# Side-chain requirements of an antibody Fv against archaeal ribosomal protein uL23

The site on archaeal large ribosomal subunit protein uL23 posed a problem of mixed chemistry. Acidic, basic and nonpolar side chains lay close together on a helical surface and nearby loops, so a group suited to one residue could conflict with its neighbor.

Target sequence: MVLKHVLPSEKATLMIDAENKLPFVVDLRANRAEIKREVEIVFETPVKSVRTMISSKGKKKAIIEFEDEGKAKEVGTSLGIL

Starting Fv: VH: QVQLQESGPGLVKPSETLSLTCTVSGFSISEQELHWVRQAPGKGLEWLGVIGKSGKTWYNTPFTSRLTISVDTSKNQFSLKLSSVTAADTAVYYCARVLRTAFDHWGQGTLVTVSS VL: EIVLTQSPDFQSVTPKEKVTITCRASQSVPNELHWYQQKPDQSPKLLIKHASTLESGIPSRFSGSGSGTDFTLTINSLEAEDAATYYCQQSLYLPFTFGQGTKLEIK

A model of the two together, with the target as the first chain:
Amino acid sequence: MVLKHVLPSEKATLMIDAENKLPFVVDLRANRAEIKREVEIVFETPVKSVRTMISSKGKKKAIIEFEDEGKAKEVGTSLGIL
Amino acid sequence: QVQLQESGPGLVKPSETLSLTCTVSGFSISEQELHWVRQAPGKGLEWLGVIGKSGKTWYNTPFTSRLTISVDTSKNQFSLKLSSVTAADTAVYYCARVLRTAFDHWGQGTLVTVSS
Amino acid sequence: EIVLTQSPDFQSVTPKEKVTITCRASQSVPNELHWYQQKPDQSPKLLIKHASTLESGIPSRFSGSGSGTDFTLTINSLEAEDAATYYCQQSLYLPFTFGQGTKLEIK
Repeated sequence: MVLKHVLPSEKATLMIDAENKLPFVVDLRANRAEIKREVEIVFETPVKSVRTMISSKGKKKAIIEFEDEGKAKEVGTSLGIL
Repeated sequence: QVQLQESGPGLVKPSETLSLTCTVSGFSISEQELHWVRQAPGKGLEWLGVIGKSGKTWYNTPFTSRLTISVDTSKNQFSLKLSSVTAADTAVYYCARVLRTAFDHWGQGTLVTVSS
Repeated sequence: EIVLTQSPDFQSVTPKEKVTITCRASQSVPNELHWYQQKPDQSPKLLIKHASTLESGIPSRFSGSGSGTDFTLTINSLEAEDAATYYCQQSLYLPFTFGQGTKLEIK
């Protein structure tokens, strides 16, 4: 799977509430389009944008922005981080 | 070497269920995204749906009530069922693998004719 | 859903000439646009992925360019074996969509 796990944190909670965004750890080789599609399939909801970055520990993070209002909170709740 | 091969009945009666199997080799179906695409005679390509690595499916809008895509990991196979078929469902059906977002391998296709 | 419009629908061309086929997307798909060749009675074959990357085993006379909404497939010196129908396809939005196809014939 391209998606590995969600990143729970105080910053993640603020992103969810303020920006409708949810951070994940993803496969290092995954591109933004692959990440977008897997999120859309797994959570059955459109994704507006994906931003990726590599951490100093060599892990790939993805910030998922959902199109539908409040969706990041719904997804975060279903994953047990809220 | 990656191979995909469709199989199933070539003739299906109207109102019945079209059922096809794609047998894959050279990779595990649990590692890749698997899609069904069809092409009516003399027409273009039409995307039907996908089964993702998680086992979740996404079906093209016209097919959401009639289409089922499923996997059998023990046989390295995935399947398509399309219910309540009509003559408009006559097409060549392809299974295909997506790698890095592109369809890099296609089966040879199998023609399914819907006729009485 | 994203509509892909190819031009031309059909073209009759002389061997060794340069051929250009275009694909226009109804919304931006950055580089998530791929090109396929389909010969009669055959499965589609991937030629170009991600707008401009040549798939392994495809002759270098094929090239792709563009980004966003406007894309081009070029065959620099047409050979008889290139007679086929060519499709563009986008992979950024579900459902995946294909262009209507461009049929090339040899004069």

All structures were computed rather than measured, so every effect on binding is a prediction. Residues are numbered sequentially along each chain, not by an antibody convention. Each design was compared with its parent, the best design up to that point.

## 1. Light-chain Leu94→Lys

Light-chain Leu94→Lys appeared detrimental to predicted binding and was not kept. The leucine, in CDR-L3, had rested against target Arg37, whereas the lysine found no stable partner and the Fv adopted a different pose. A positive charge probably made a poor neighbor for the arginine.

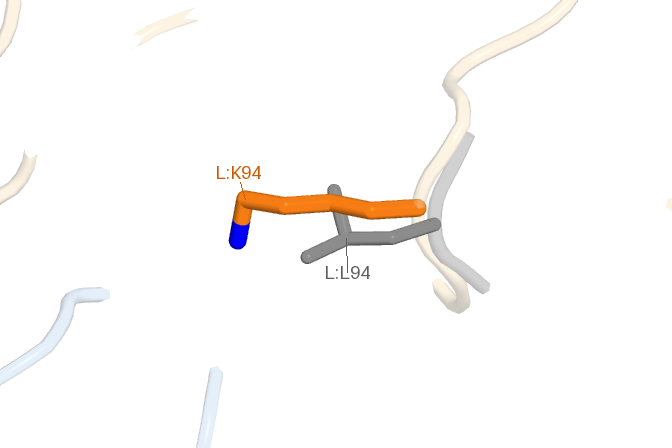
Light-chain Leu94→Lys, with the parent laid onto the new pose, the old side chain gray and the new one orange; target residues, blue in close-ups, are too distant to appear. Throughout, dashed lines are the polar contacts of just the one model drawn; the description keeps to bonds found in a majority of the models.

## 2. Heavy-chain Thr57→Trp and light-chain Leu94→Asn

With heavy-chain Thr57→Trp and light-chain Leu94→Asn included, the binder was expected to fall far short of the parent. Thr57 in CDR-H2 had only grazed target Ile41, while Leu94 had lain against target Arg37. The variant could not be placed reliably. Added bulk or lost nonpolar contact could have been responsible.

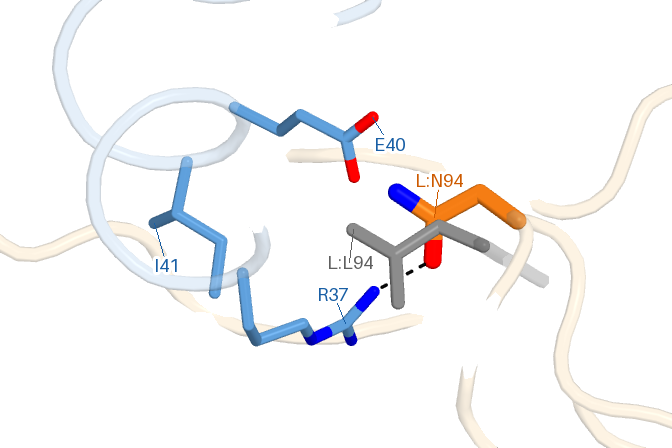
Light-chain Leu94→Asn with target Arg37, Glu40 and Ile41.

## 3. Heavy-chain Glu33→Thr and Arg100→Tyr

Heavy-chain Glu33→Thr and Arg100→Tyr were introduced together, and predicted affinity worsened sharply. Glu33 in CDR-H1 had formed a salt bridge with target Arg37. Arg100 in CDR-H3 had formed another with target Glu34 and hydrogen-bonded to the backbone of target Arg29. With both charges removed, no dependable pose emerged, and the two effects could not be separated.

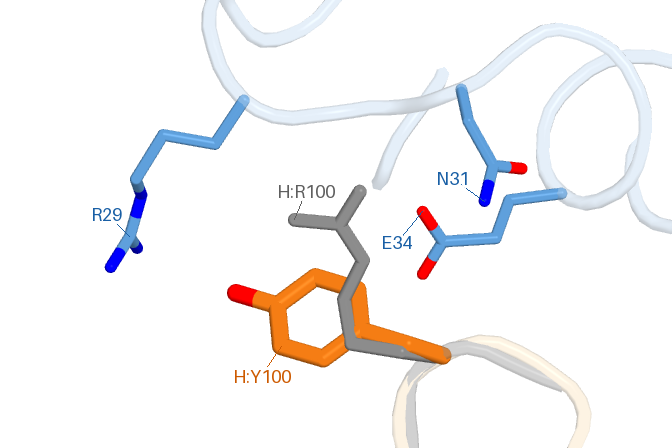
Heavy-chain Arg100→Tyr, laid onto the parent's pose, with target Arg29, Asn31 and Glu34.

## 4. Heavy-chain Glu33→Gln

The binder with heavy-chain Glu33→Gln was predicted to underperform the parent by a wide margin, and its placement was uncertain. Glutamine keeps roughly the shape of glutamate but cannot form the salt bridge to target Arg37. The result suggested that the negative charge itself mattered here.

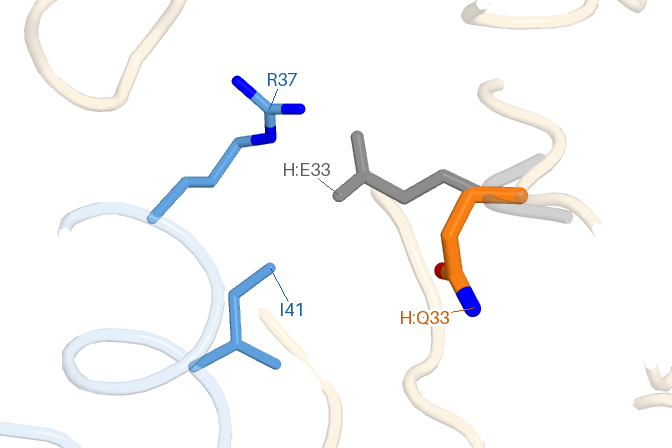
Heavy-chain Glu33→Gln, laid onto the parent's pose, with target Arg37 and Ile41.

## 5. Heavy-chain Arg100→Ala

Heavy-chain Arg100→Ala appeared highly detrimental to modeled binding. Alanine had neither the charge to pair with target Glu34 nor a side-chain donor for the backbone of target Arg29, which plausibly explained why no convincing complex was obtained. The starting Fv remained the parent.

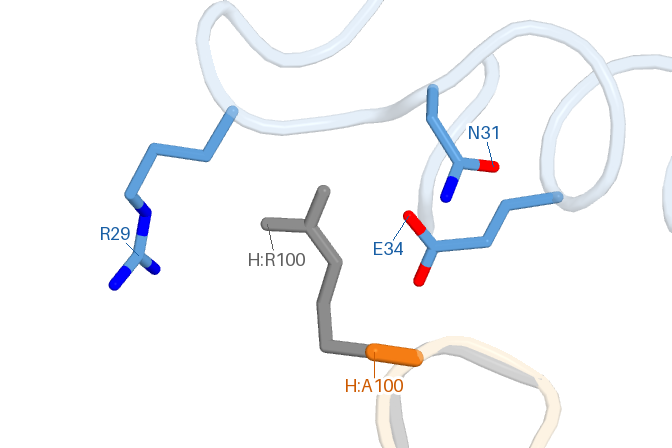
Heavy-chain Arg100→Ala, laid onto the parent's pose, with target Arg29, Asn31 and Glu34.

## 6. Light-chain Leu92→Trp

With light-chain Leu92→Trp included, the binder was expected to outbind the parent. This CDR-L3 leucine had touched target Ala33 and made a backbone hydrogen bond to target Lys36. Tryptophan kept both interactions, spread onto target Arg32 and Lys36, and added a backbone hydrogen bond to target Arg37, although heavy-chain Glu33 lost its packing against that arginine. The broad indole ring probably suited the long side chains of the basic residues. The mutation was carried forward.

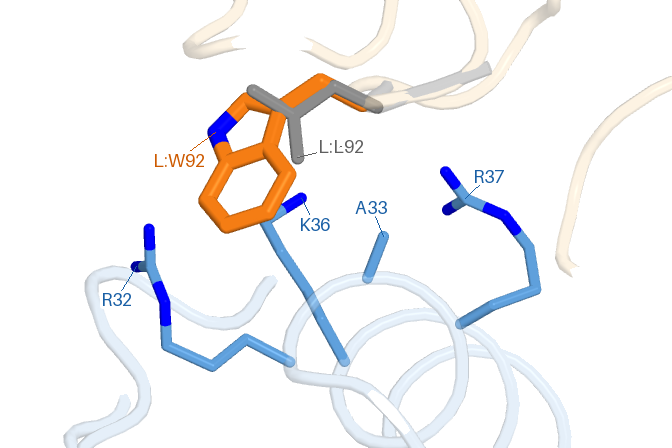
Light-chain Leu92→Trp with target Arg32, Ala33, Lys36 and Arg37.

## 7. Light-chain Pro30→Asp

Light-chain Pro30→Asp was introduced, and predicted affinity improved. The CDR-L1 proline had made no persistent contact, whereas aspartate formed a salt bridge with target Arg32, the likely source of the gain. Elsewhere, heavy-chain Glu33 and Thr101 gained packing against target Arg37, while heavy-chain Lys56 lost a salt bridge to target Glu44. This design became the parent.

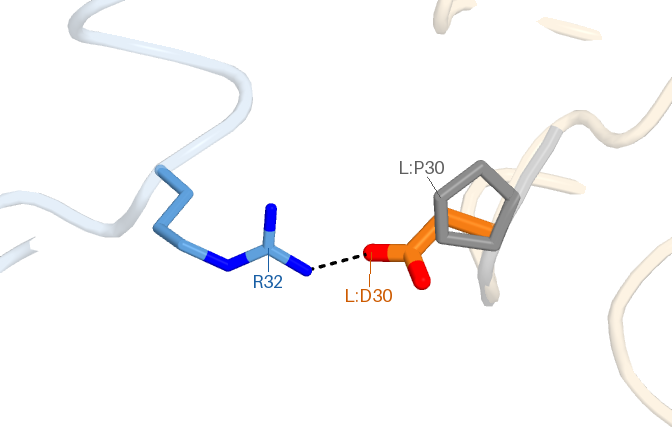
Light-chain Pro30→Asp with target Arg32.

## 8. Heavy-chain Lys56→Tyr and light-chain Trp92→Leu

The binder with heavy-chain Lys56→Tyr and light-chain Trp92→Leu fell far below the parent in predicted binding and had no well-defined pose. Lys56 in CDR-H2 had contacted target Ile41 and hydrogen-bonded to the backbone of target Val42, while Trp92 had covered target Arg32, Ala33 and Lys36. Because leucine had been compatible with a pose in the starting Fv, the tyrosine may have contributed, but it was not tested alone.

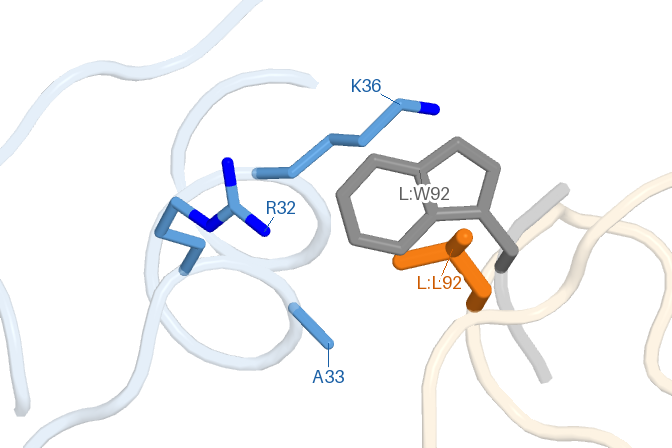
Light-chain Trp92→Leu with target Arg32, Ala33 and Lys36.

## 9. Heavy-chain Trp58→Tyr and light-chain Glu32→Leu

Heavy-chain Trp58→Tyr with light-chain Glu32→Leu appeared strongly detrimental to predicted binding. The CDR-H2 position still brushed target Glu40, and the CDR-L1 position still met target Ala33. Elsewhere, light-chain Leu94 gained contact with target Glu40, but packing was lost between heavy-chain Lys53 and target Met1, heavy-chain Thr101 and target Glu34, and light-chain Trp92 and target Arg32. This suggested a general loosening that could not be assigned to either mutation.

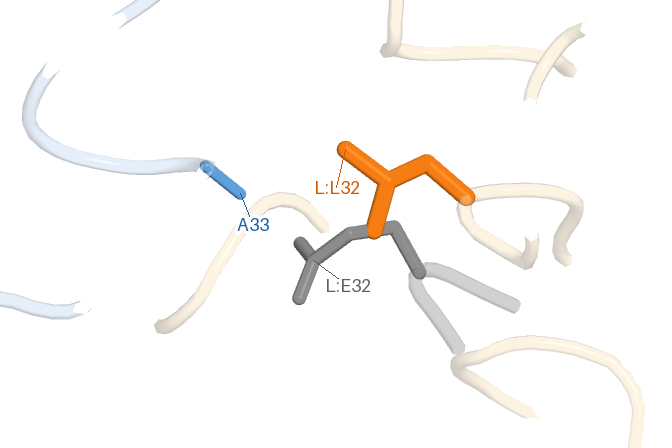
Light-chain Glu32→Leu with target Ala33.

## 10. Light-chain Leu94→Ile

With light-chain Leu94→Ile included, the binder was expected to trail the parent by a large margin. Both isomers lay against target Arg37, so the contacts did not explain the loss. Isoleucine branches closer to the backbone and may have fitted the loop less well.

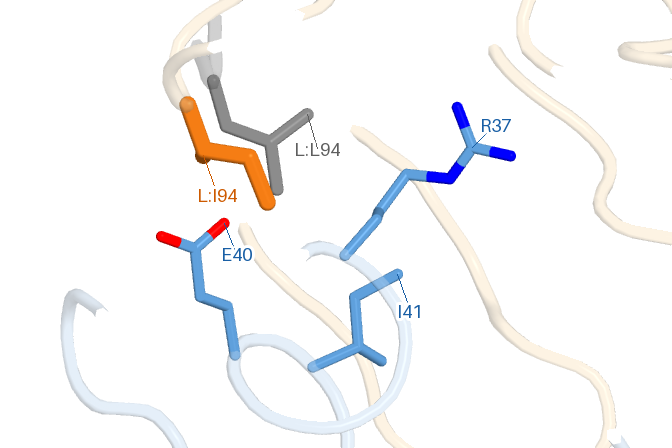
Light-chain Leu94→Ile with target Arg37, Glu40 and Ile41.

## 11. Heavy-chain Glu33→Arg and Lys56→Arg

Heavy-chain Glu33→Arg and Lys56→Arg were combined, and computed affinity dropped steeply, leaving no reliable pose. The first mutation replaced a salt-bridge partner of target Arg37 with a like charge. The second kept the charge but enlarged the group that had met target Ile41 and Val42. Repulsion at heavy-chain position 33 would agree with design 4, although neither mutation was isolated.

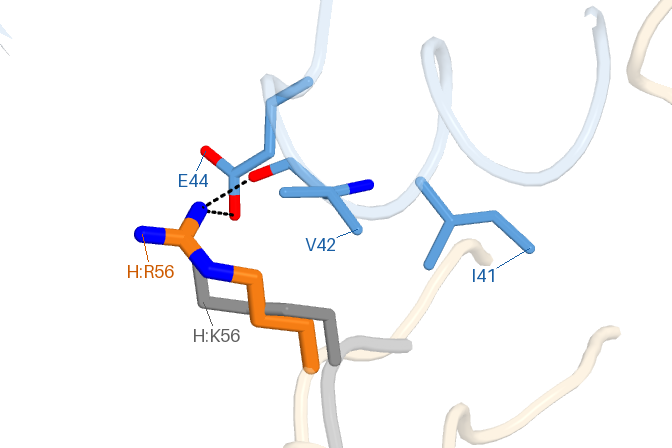
Heavy-chain Lys56→Arg with target Ile41, Val42 and Glu44.

## 12. Light-chain Trp92→Ile

The binder with light-chain Trp92→Ile was predicted to underperform the parent. The backbone hydrogen bond to target Lys36 survived, but packing against target Arg32, Ala33 and Lys36 disappeared. Together with the earlier leucine, this implied that a smaller aliphatic side chain could not replace the broad ring.

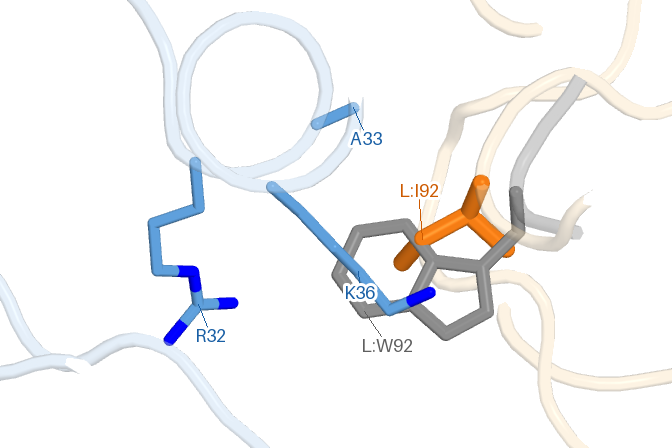
Light-chain Trp92→Ile with target Arg32, Ala33 and Lys36.

## 13. Light-chain Ser91→Tyr

Light-chain Ser91→Tyr appeared severely detrimental to modeled binding. The CDR-L3 serine had scarcely reached target Arg37. Tyrosine pressed against that arginine, and both it and light-chain Trp92 gained backbone hydrogen bonds to it. However, heavy-chain Glu33 lost its packing and salt bridge there, so the new contacts seemed to displace a more valuable interaction.

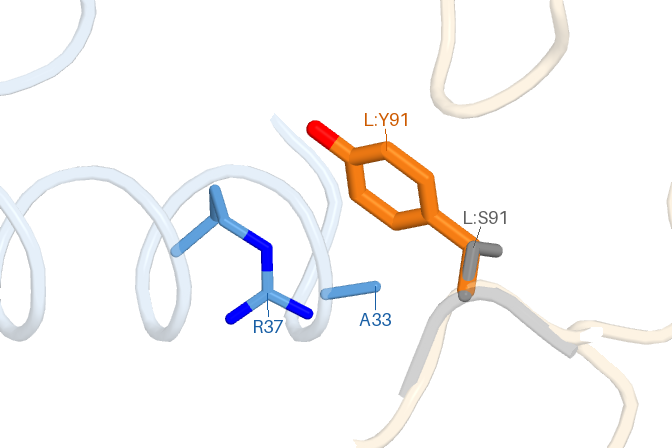
Light-chain Ser91→Tyr with target Ala33 and Arg37.

## 14. Heavy-chain Lys53→Met

With heavy-chain Lys53→Met included, the binder was expected to bind less well than the parent. Either side chain at this CDR-H2 position touched target Met1, so the contacts offered no explanation, although the lost charge may have acted at longer range. Design 7 remained the parent.

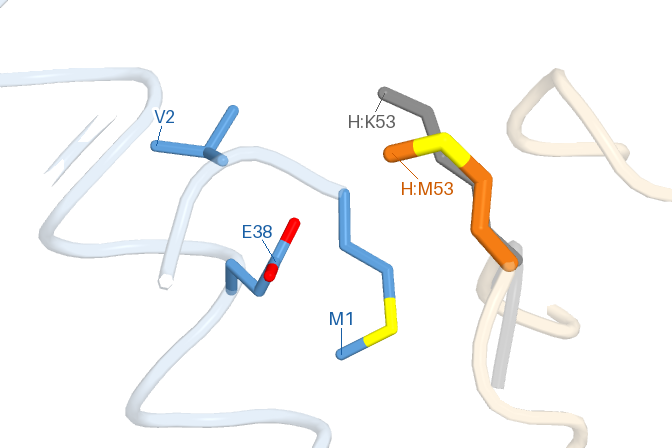
Heavy-chain Lys53→Met with target Met1, Val2 and Glu38.

## 15. Heavy-chain Thr101→Asp and light-chain Tyr93→Gly

Heavy-chain Thr101→Asp and light-chain Tyr93→Gly were introduced together, and predicted affinity improved. Thr101 in CDR-H3 had rested on target Ala33, Glu34 and Arg37. Aspartate instead formed a hydrogen bond with target Asn31 and a salt bridge with target Arg37, which may have outweighed its proximity to the like charge of target Glu34. Light-chain position 93 only skimmed target Lys36 before and after, and heavy-chain Lys56 gained packing against target Val42. Glycine could also have altered CDR-L3 flexibility, so neither mutation could be credited alone. Both were carried forward.

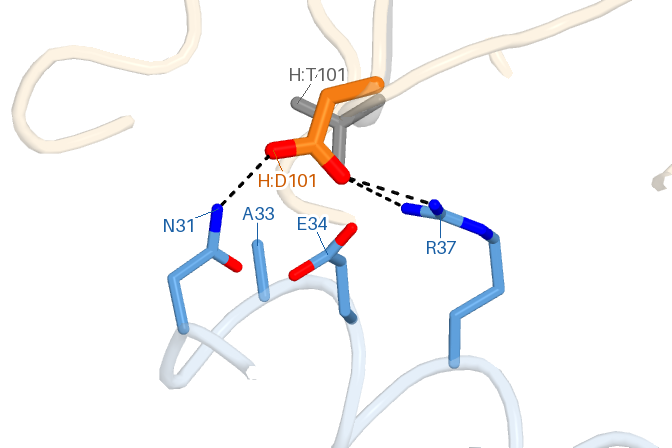
Heavy-chain Thr101→Asp with target Asn31, Ala33, Glu34 and Arg37.

## 16. Heavy-chain Val98→Glu

The binder with heavy-chain Val98→Glu was predicted to underperform the parent greatly. The CDR-H3 valine had made only marginal contact with target Arg37. The variant took a different pose, in which glutamate hydrogen-bonded to target Ser56 and formed a salt bridge with target Lys57. The original interface may have been unable to accommodate another acid.

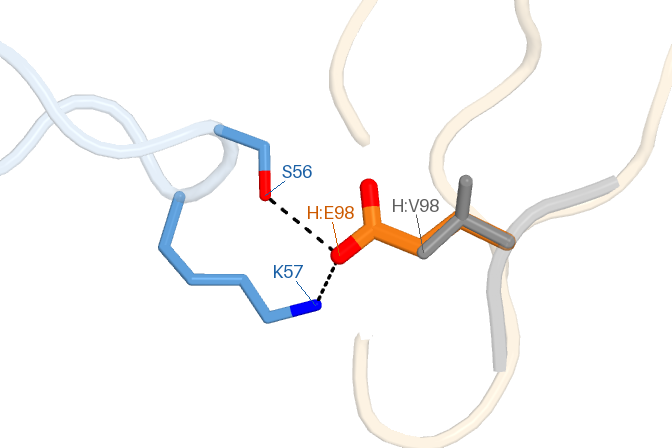
Heavy-chain Val98→Glu, with the parent laid onto the new pose, beside target Ser56 and Lys57.

## 17. Heavy-chain Arg100→Tyr

Heavy-chain Arg100→Tyr, this time alone, appeared highly detrimental to predicted binding and gave no trustworthy pose. Arginine had both packed and paired with target Glu34 while hydrogen-bonding to the backbone of target Arg29. That neither tyrosine nor alanine could replace it pointed to charge and hydrogen bonding rather than bulk.

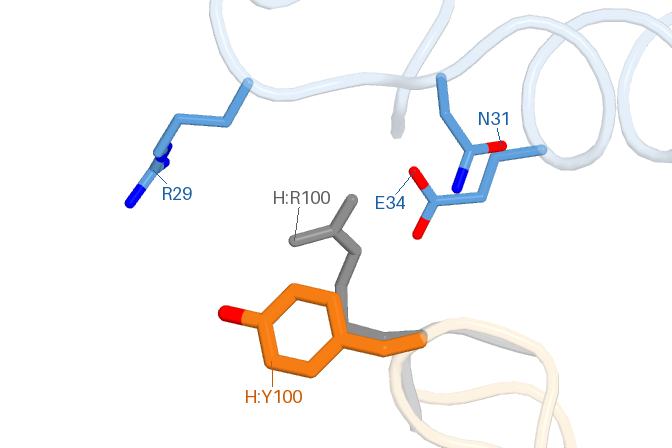
Heavy-chain Arg100→Tyr, laid onto the parent's pose, with target Arg29, Asn31 and Glu34.

## Final design and site preferences

Design 15 was the best overall, carrying light-chain Pro30→Asp, Leu92→Trp and Tyr93→Gly with heavy-chain Thr101→Asp. Its predicted binding was far better than that of the starting Fv, and its interface was modeled with moderate confidence.

Final Fv: VH: QVQLQESGPGLVKPSETLSLTCTVSGFSISEQELHWVRQAPGKGLEWLGVIGKSGKTWYNTPFTSRLTISVDTSKNQFSLKLSSVTAADTAVYYCARVLRDAFDHWGQGTLVTVSS VL: EIVLTQSPDFQSVTPKEKVTITCRASQSVDNELHWYQQKPDQSPKLLIKHASTLESGIPSRFSGSGSGTDFTLTINSLEAEDAATYYCQQSWGLPFTFGQGTKLEIK

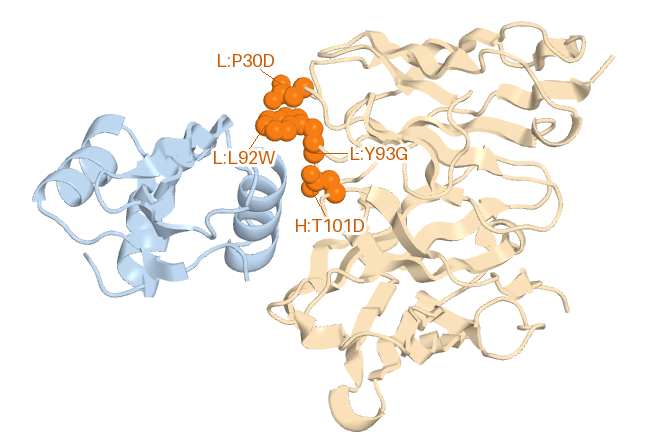
The final complex, with the target pale blue, the binder pale orange and side chains that differ from the start shown as orange spheres.

The predictions favored precisely placed complementary charges: heavy-chain Glu33 against target Arg37, heavy-chain Arg100 against target Glu34, and light-chain Asp30 against target Arg32. Heavy-chain Asp101 also paired with target Arg37, although it was tested only alongside light-chain Gly93. Around these charges, the models preferred a broad tryptophan at light-chain position 92, leucine at 94 and a small serine at 91. They also favored lysine at heavy-chain position 53 and, on the weaker evidence of paired mutations, at 56.

The predictions disfavored removing the charge of heavy-chain Glu33 or Arg100, placing glutamate at heavy-chain position 98, and crowding target Arg37. New contacts were favored only where the two central salt bridges survived.